# Fitting a nanobody to the helices of an MI domain

The surface this nanobody covers belongs to an MI domain-containing protein from rosids. It is mostly helical, with hydrophobic side chains lying between exposed glutamates and short loops.

Target sequence: MAKGFSRVDQDAFKGGSDRIGGDLPRYKKDTVTIIQEYFLSDDILELIRSLENLGSLEYNSVFLKKLITLAMDRKNKEKEMASVLLSALHMEMFSTEDFINGFIMLLEST

Starting nanobody: QLQLVESGGGLVQPGGSLRLSCEASGFPFGALYMGWYRQAPGKQRELVAYITLVDTTNYADSVKGRFTISRDNAKNTVYLQMNSLRPEDTAIYYCAKLKGGSPIPIPDYWGKGTPVTVSS

Predicted complex (target, then binder):
């Protein structure tokens, strides 16, 4: 992802980070890994810890859509694990708005 | 049943110390994001300190260097060590359960409060 840095006088550097937008492909890749590890470990706390370390709060709805999408292709055990995780995320991290937006994104992709 | 029970409040002289405890129960995933708030008479409740799942801490400027938030996950208990107490620290101190997915802490559940009086 080195494209926008064909260095001009660092004027474009003022944006600094790309926690927003610029990191979305990385975020999608990282969340797939995090969710797959959760399906193997059944460790909600480690998943929440991993999400906090990502720090990409603007992508909560993307995480929710990905979780549901990956669980739909899994067996009943992993589907139940995803349901428990959705409850934990609503209690511990994600707002109702995040869930509504995630559900809207899911419906738009089907 | 979700509960937060504070203890350790009391009367103390200026310059003294108190340690508050908040025991959390009924939270299925533990007390991952916790905070201490206080409310002085005639004032609004204000954030004093909070602690995250990964033990990152944050403090109000008025208590930084004097107060320390910590926790013991095995006991589902959060502590507030209050040193060098001043009369302006007099307040009811509340434990709160927070959501972690926001840059500004959002309290979801409150304890009943424990009063702290710093006399003179």
């Amino acid at each position: 992802m080195a494209k926008g840095f064909s260095r001009v006088d660092q004027d474009a550097f003022k944006g600094g980070s790309d926690r927003i937008g610029g990191d979305l492909p990385r975020y999608k890749k990282d969340t797939v890994t995090i969710i797959q590890e959760y399906f193997l470990s059944d460790d909600i706390l480690e998943l929440i810890r991993s999400l906090e370390n990502l720090g990409s709060l603007e992508y909560n709805s993307v995480f929710l859509k990905k979780l549901i999408t990956l669980a739909m292709d899994r067996k009943n055990k992993e589907k139940e694990m995803a349901s428990v995780l959705l409850s934990a995320l609503h209690m511990e991290m994600f707002s109702t708005e995040d869930f509504i937006n995630g559900f809207i994104m899911l419906l738009e992709s089907t | 049943q979700l509960q937060l029970v504070e203890s350790g409040g009391g009367l103390v002289q200026p310059g003294g110390s108190l340690r508050l405890s908040c025991e959390a129960s009924g939270f299925p995933f533990g007390a991952l994001y916790m905070g201490w708030y206080r409310q002085a008479p005639g004032k609004q409740r204000e954030l004093v300190a909070y602690i995250t799942l990964v033990d990152t801490t944050n403090y109000a400027d008025s208590v930084k260097g004097r107060f320390t938030i910590s926790r013991d996950n095995a006991k589902n208990t959060v502590y507030l060590q209050m040193n060098s107490l001043r009369p302006e620290d007099t307040a009811i101190y509340y434990c709160a359960k927070l959501k972690g997915g926001s840059p500004i802490p959002i309290p979801d559940y409150w304890g009943k409060g424990t009063p702290v009086t710093v006399s003179s």

All structures and binding effects here come from a computer model's assessment of the interface, not from measurement. Numbering runs sequentially along each chain and follows no antibody scheme. Residues belong to the nanobody unless described as the target's.

## The binding loops around target Met93 and Ile48

The first trial changes Ser102 to Asn in CDR3, the third binding loop, where serine grazes target Leu57. Predicted affinity hardly changes, so serine stays. Asparagine brushes target Leu57 and Met93, while Gly101 loses its backbone hydrogen bond to that methionine. Such light contacts probably add little.

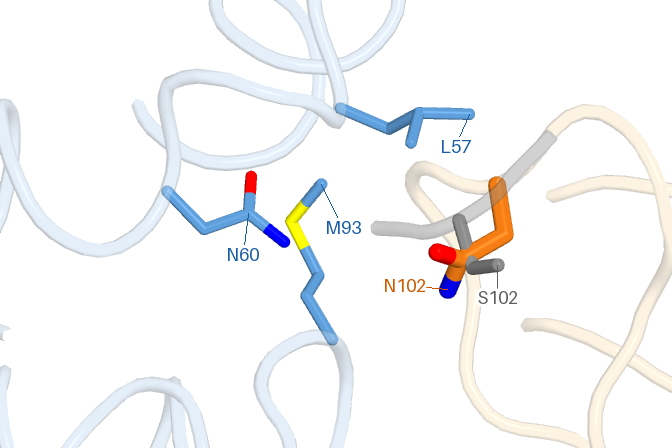
Ser102 to Asn, with the old side chain gray, the new one orange, and target Leu57, Asn60 and Met93 blue. In every panel, a dashed line is a polar contact in that particular model; the description keeps to bonds found in a majority of the models.

Next door, Gly101 to Ala adds a methyl group where the backbone hydrogen-bonds to that of target Met93. The variant ranks worse, and the model cannot place it reliably. The loop may need glycine's small size or flexibility here.

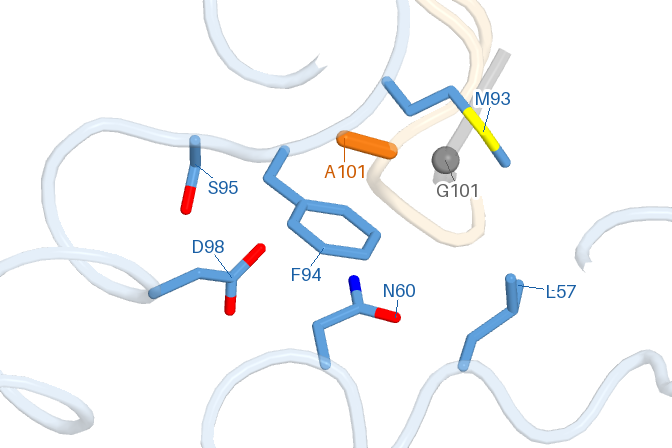
Gly101 to Ala, overlaid on the earlier pose near target Leu57, Asn60 and Met93.

In CDR2, Leu53 to Tyr enlarges a side chain resting on target Ile48 and Arg49. The ranking is about the same, and leucine is kept. The nanobody shifts, and tyrosine reaches target Leu45 as well, suggesting room for a ring but little benefit from one.

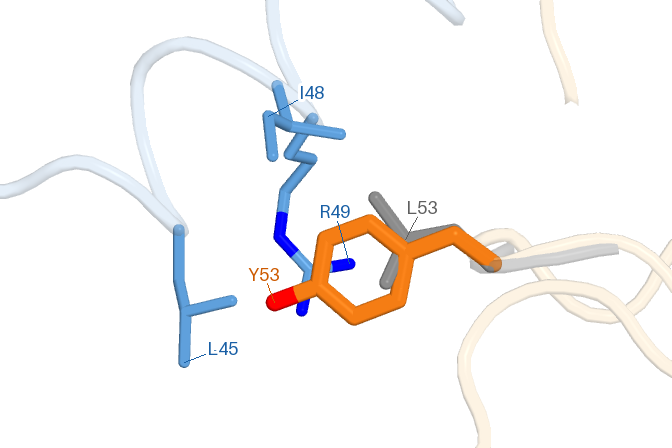
Leu53 to Tyr beside target Leu45, Ile48 and Arg49.

## CDR1 and the edges of the interface

Phe29 to Tyr comes together with Asp55 to Ile. The phenylalanine lies against target Ile44, Ala88, Met91 and Glu92, while the aspartate has no steady partner. Predicted affinity increases, and both replacements are carried forward. Tyr29 trades target Met91 for Leu45, Ile55 makes no lasting contact, and the Leu53 backbone gains a hydrogen bond to target Glu52. Better seating on the helices may explain the gain, though neither replacement can be credited alone.

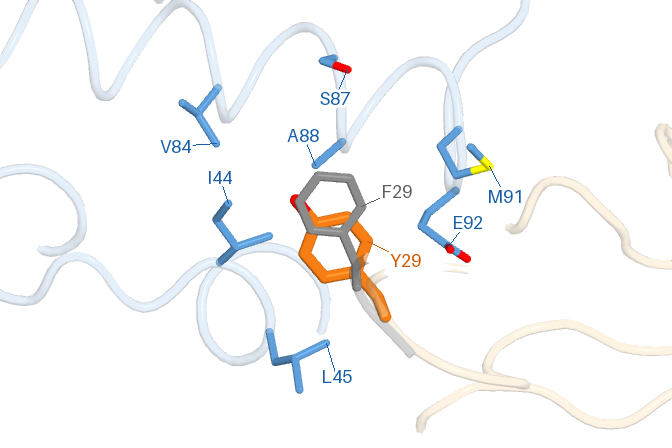
Phe29 to Tyr among target Ile44, Leu45, Ala88, Met91 and Glu92.

The next trial combines Tyr29 to Phe, Thr52 to Ser and Ser102 to Tyr. Beforehand, Tyr29 occupies the patch just described, Thr52 hydrogen-bonds to target Glu52, and Ser102 skims target Leu57. By the model, this variant is less likely to bind. Tyr102 forms hydrogen bonds with target Ser95 and Asp98, but Ser52 scarcely reaches target Glu52, and Leu53 loses its packing and backbone bond. The losses in CDR2 may outweigh the gains in CDR3.

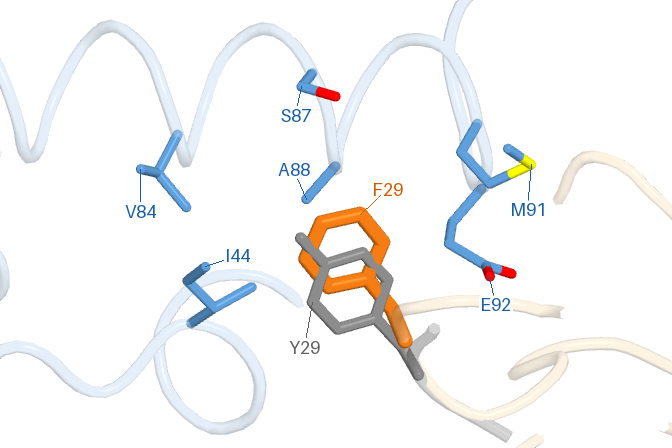
Tyr29 to Phe with target Ile44, Ala88, Met91 and Glu92.

Asp108 to Ser removes a charge from a CDR3 position in faint contact with target Met91. The replacement is predicted to stabilize the complex and is kept. Serine has no steady partner, and Lys99 loses packing against target Phe94 and Ser95, so the contacts do not explain the gain. Less repulsion from the target's glutamates is one possibility.

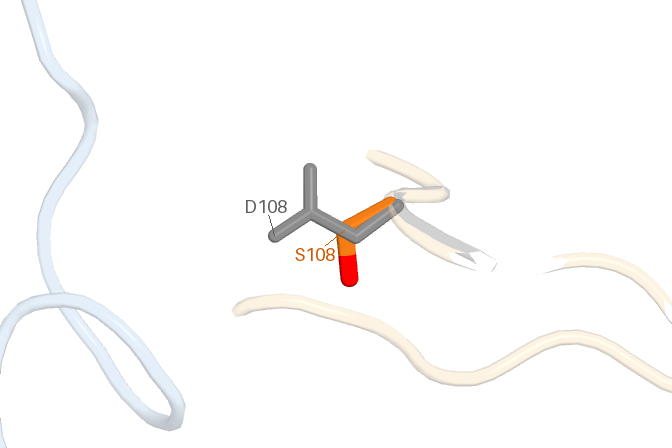
Asp108 to Ser, with no target residue close enough to draw.

Tyr33 to Phe, Ile55 to Gly and Ile106 to Pro are tried together. Tyr33 touches target Ile48, Glu52 and Met93 and hydrogen-bonds to the glutamate; Ile55 has no stable contact, and Ile106 just reaches target Ser95. The variant ranks better and becomes the best design so far. In a shifted pose, Phe33 retains target Ile48 and Met93, while Gly55 and Pro106 have no steady partners. The hydroxyl appears dispensable, though altered loop shapes could also account for the gain.

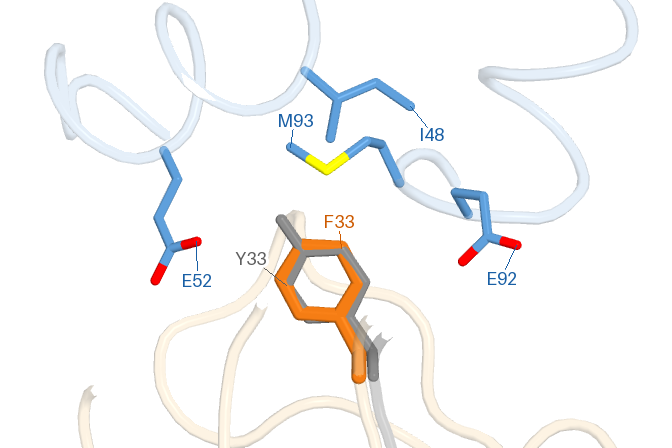
Tyr33 to Phe near target Ile48, Glu52, Glu92 and Met93.

## The CDR3 backbone along target Glu92

Gly30 to Tyr and Gly100 to Pro replace two glycines near target Glu92. The first grazes it, and the second bonds to it backbone to backbone. Predicted affinity decreases sharply. The nanobody moves, with Tyr30 meeting target Leu45, Pro100 meeting target Leu57 and Met93, and Phe33 losing its packing. Proline restricts the backbone and lacks an amide hydrogen, a plausible cause, although Tyr30 may contribute.

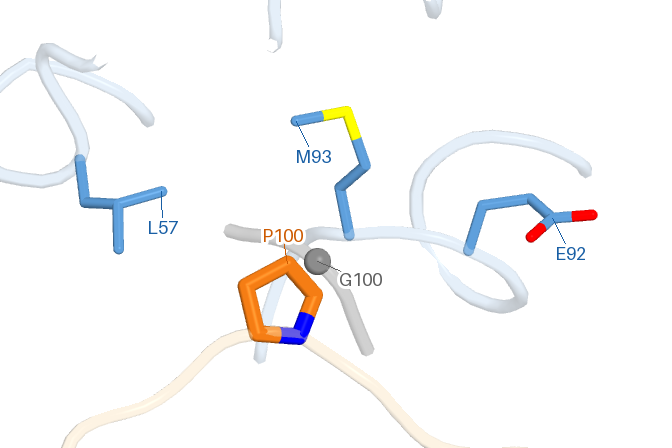
Gly100 to Pro beside target Leu57, Glu92 and Met93.

Gly100 to Lys, on its own, alters the same backbone partner of target Glu92. It ranks far worse. Lysine forms a salt bridge with target Glu52 and leans on target Leu57 and Met93, but the pose changes. Gly101 loses its hydrogen bonds to target Asn60 and Met93, and Lys99 its bond to target Phe94. A side chain here seems to push the loop out of place.

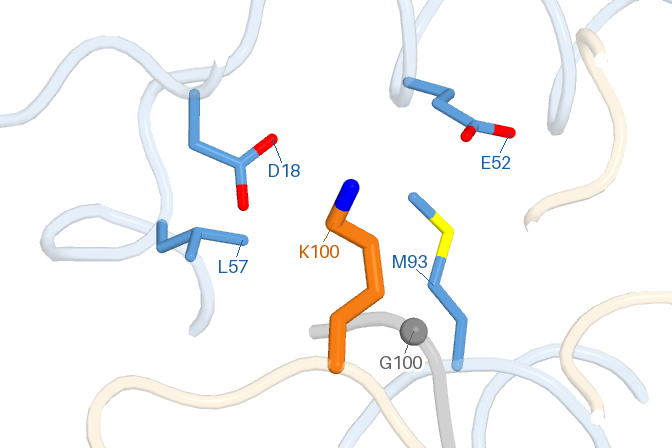
Gly100 to Lys with target Asp18, Glu52, Leu57 and Met93.

## CDR2 and target Glu52

Met34 to Arg, Thr52 to Ser and Ile104 to Glu share a trial. Of the old residues, only Thr52 steadily engages the target, packing and hydrogen-bonding with its Glu52. The combination is predicted to destabilize the complex. Serine keeps the bond without the packing, the nanobody shifts, and Gly101 loses both hydrogen bonds. Threonine's methyl may matter, or the new charges, which find no steady target partner, may act indirectly.

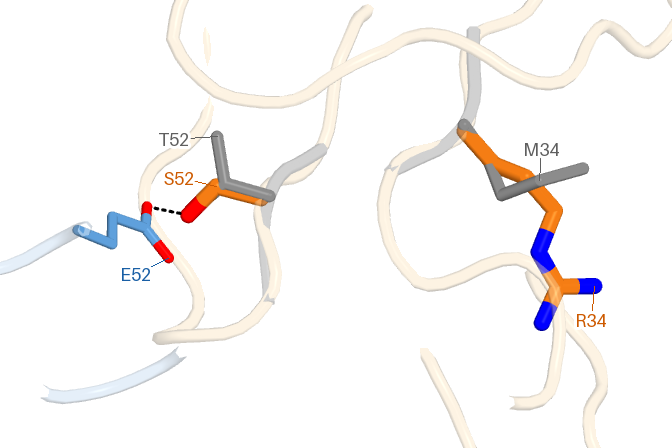
Thr52 to Ser and Met34 to Arg, shown with target Glu52.

Another trial changes Pro28 to Phe, Val54 to Arg and Ile104 to Val. Pro28 rests on target Met91, Val54 on target Arg49 and Glu52, and Ile104 has no regular partner. The model finds binding far less likely. In an altered pose, Arg54 hydrogen-bonds to target Asn53 but leaves target Arg49, and neither Phe28 nor Val104 holds a contact. Lost packing and repulsion between the arginines are possible causes.

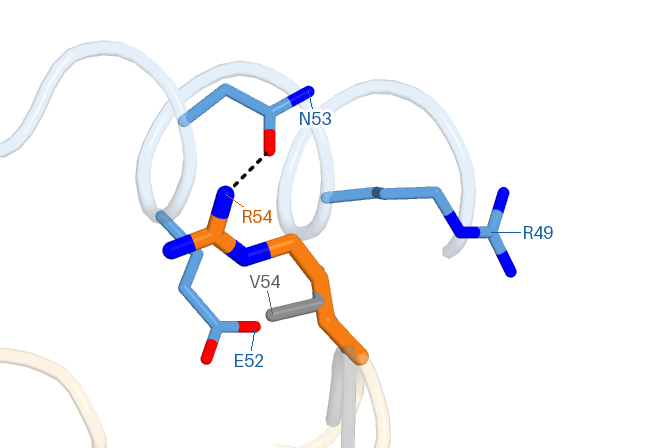
Val54 to Arg next to target Arg49, Glu52 and Asn53.

## The hydrophobic surface around target Ile44 and Ile48

Tyr29 to Lys, Leu53 to Lys and Gly100 to Gln involve all three loops. Tyr29 covers target Ile44, Ala88 and Glu92, Leu53 covers target Ile48 and Arg49, and Gly100 bonds to the target's Glu92 backbone. Predicted affinity falls steeply, and no dependable pose emerges. Charges on hydrophobic patches and crowding at position 100 could each contribute.

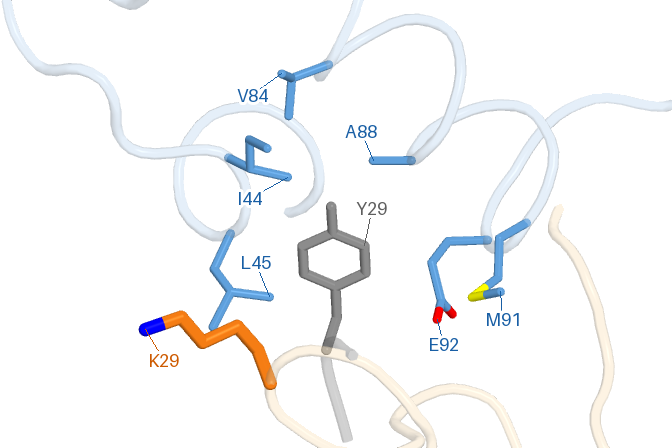
Tyr29 to Lys, overlaid on the earlier pose near target Ile44, Ala88 and Glu92.

Phe33 to Asn and Gly101 to Asn replace the ring on target Ile48 and Met93 and the glycine bonded to target Asn60 and Met93. The pair is predicted to destabilize the complex greatly. As the nanobody shifts, both asparagines give up those contacts for target Glu52, which loses its bonds to Thr52 and Leu53. The new polar contacts are probably poor compensation.

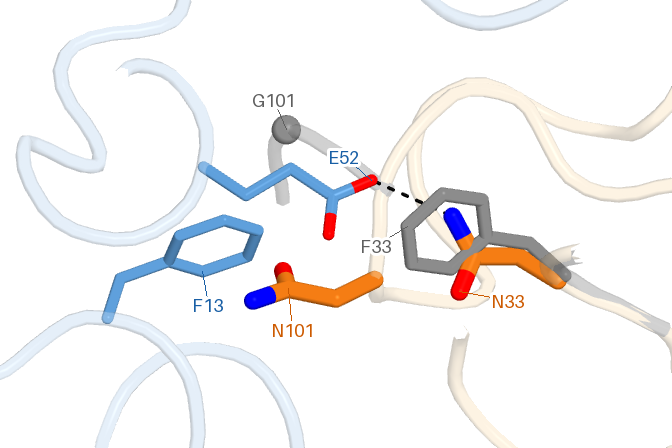
Gly101 to Asn and Phe33 to Asn, with target Phe13 and Glu52.

Tyr29 to Phe and Phe33 to Met alter the rings lying on target Ile44 and Ile48, respectively. This variant ranks far below the best design so far. In the shifted pose, Phe29 keeps tyrosine's contacts and adds target Leu45, whereas Met33 finds no steady hold. Position 33 may need a flat, rigid ring, although the two effects are not separated.

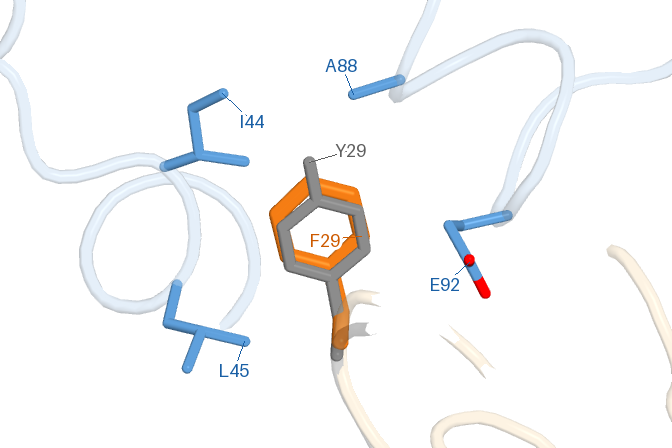
Tyr29 to Phe among target Ile44, Leu45, Ala88 and Glu92.

Gly30 to Leu accompanies Thr52 to Glu and Leu53 to Tyr. Gly30 brushes target Glu92, the other two hydrogen-bond to target Glu52, and Leu53 also lies on target Ile48 and Arg49. Binding becomes far less likely by the model, which settles on no trustworthy pose. Since Tyr53 is tolerated in the starting design, repulsion between glutamates or bulk at position 30 seems the likelier cause.

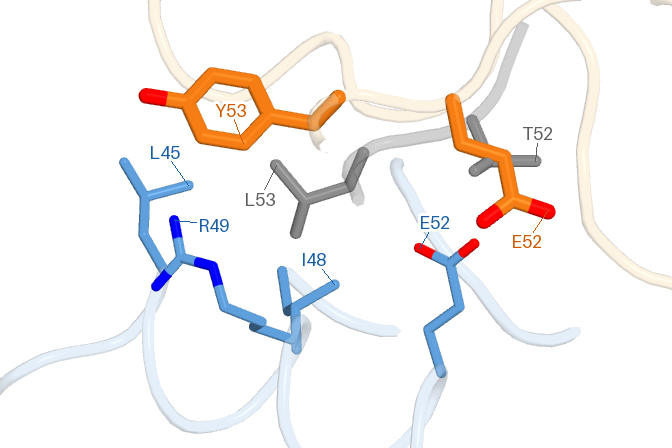
Leu53 to Tyr and Thr52 to Glu, overlaid on the earlier pose near target Ile48, Arg49 and Glu52.

Tyr29 to Leu, alone, puts a branched side chain in place of the ring on target Ile44, Ala88 and Glu92. The decrease in predicted affinity is large, and the pose is too uncertain to assign contacts. Because both phenylalanine and tyrosine settle here, the patch probably needs a broad aromatic face.

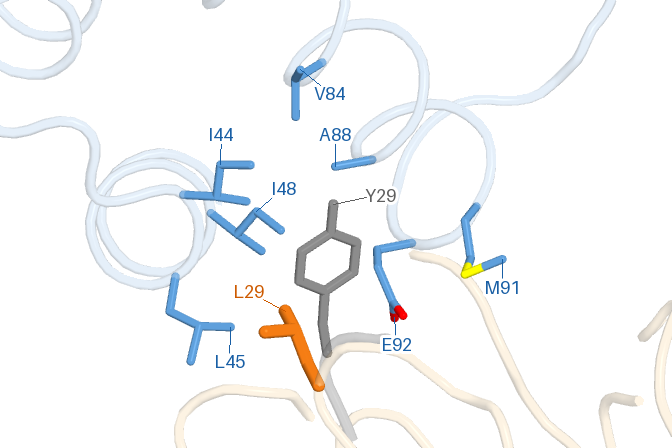
Tyr29 to Leu, overlaid on the earlier pose near target Ile44, Leu45, Ala88 and Glu92.

## The interface as a whole

The best design overall carries Phe29 to Tyr, Tyr33 to Phe, Asp55 to Gly, Ile106 to Pro and Asp108 to Ser. It ranks far better than the start, and its interface is predicted with confidence.

Final nanobody: QLQLVESGGGLVQPGGSLRLSCEASGFPYGALFMGWYRQAPGKQRELVAYITLVGTTNYADSVKGRFTISRDNAKNTVYLQMNSLRPEDTAIYYCAKLKGGSPIPPPSYWGKGTPVTVSS

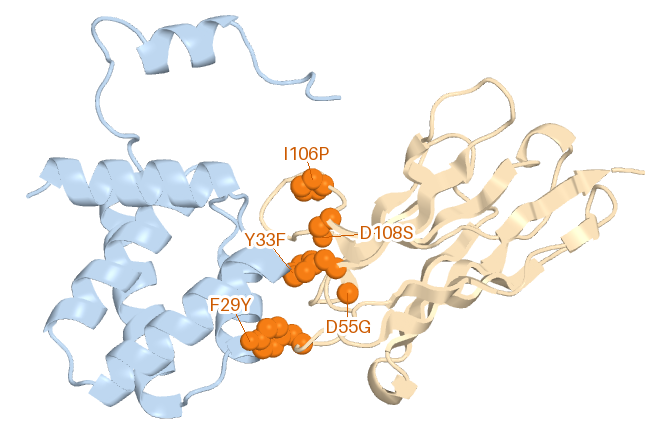
The whole final complex, with the target pale blue, the nanobody pale orange, and side chains that differ from the start as orange spheres.

Against this target, the predictions favor aromatic rings at positions 29 and 33, with Tyr29 over target Ile44 and Ala88 and Phe33 against target Ile48 and Met93. They favor glycines at 100 and 101, whose backbones pair with target Glu92 and Met93. The preferred design also keeps Thr52 bonded to target Glu52 and nonpolar side chains at 28, 53 and 54. Lys97 forms a salt bridge with target Glu92, Lys99 bonds to the target backbone, and Leu32 and Pro103 add packing, though these four are never varied.

The predictions argue against losing either ring or enlarging either CDR3 glycine and, less directly, against replacing Thr52 or adding charge to CDR2. In these models, a new salt bridge or hydrogen bond is a poor trade when it unseats the neighboring contacts.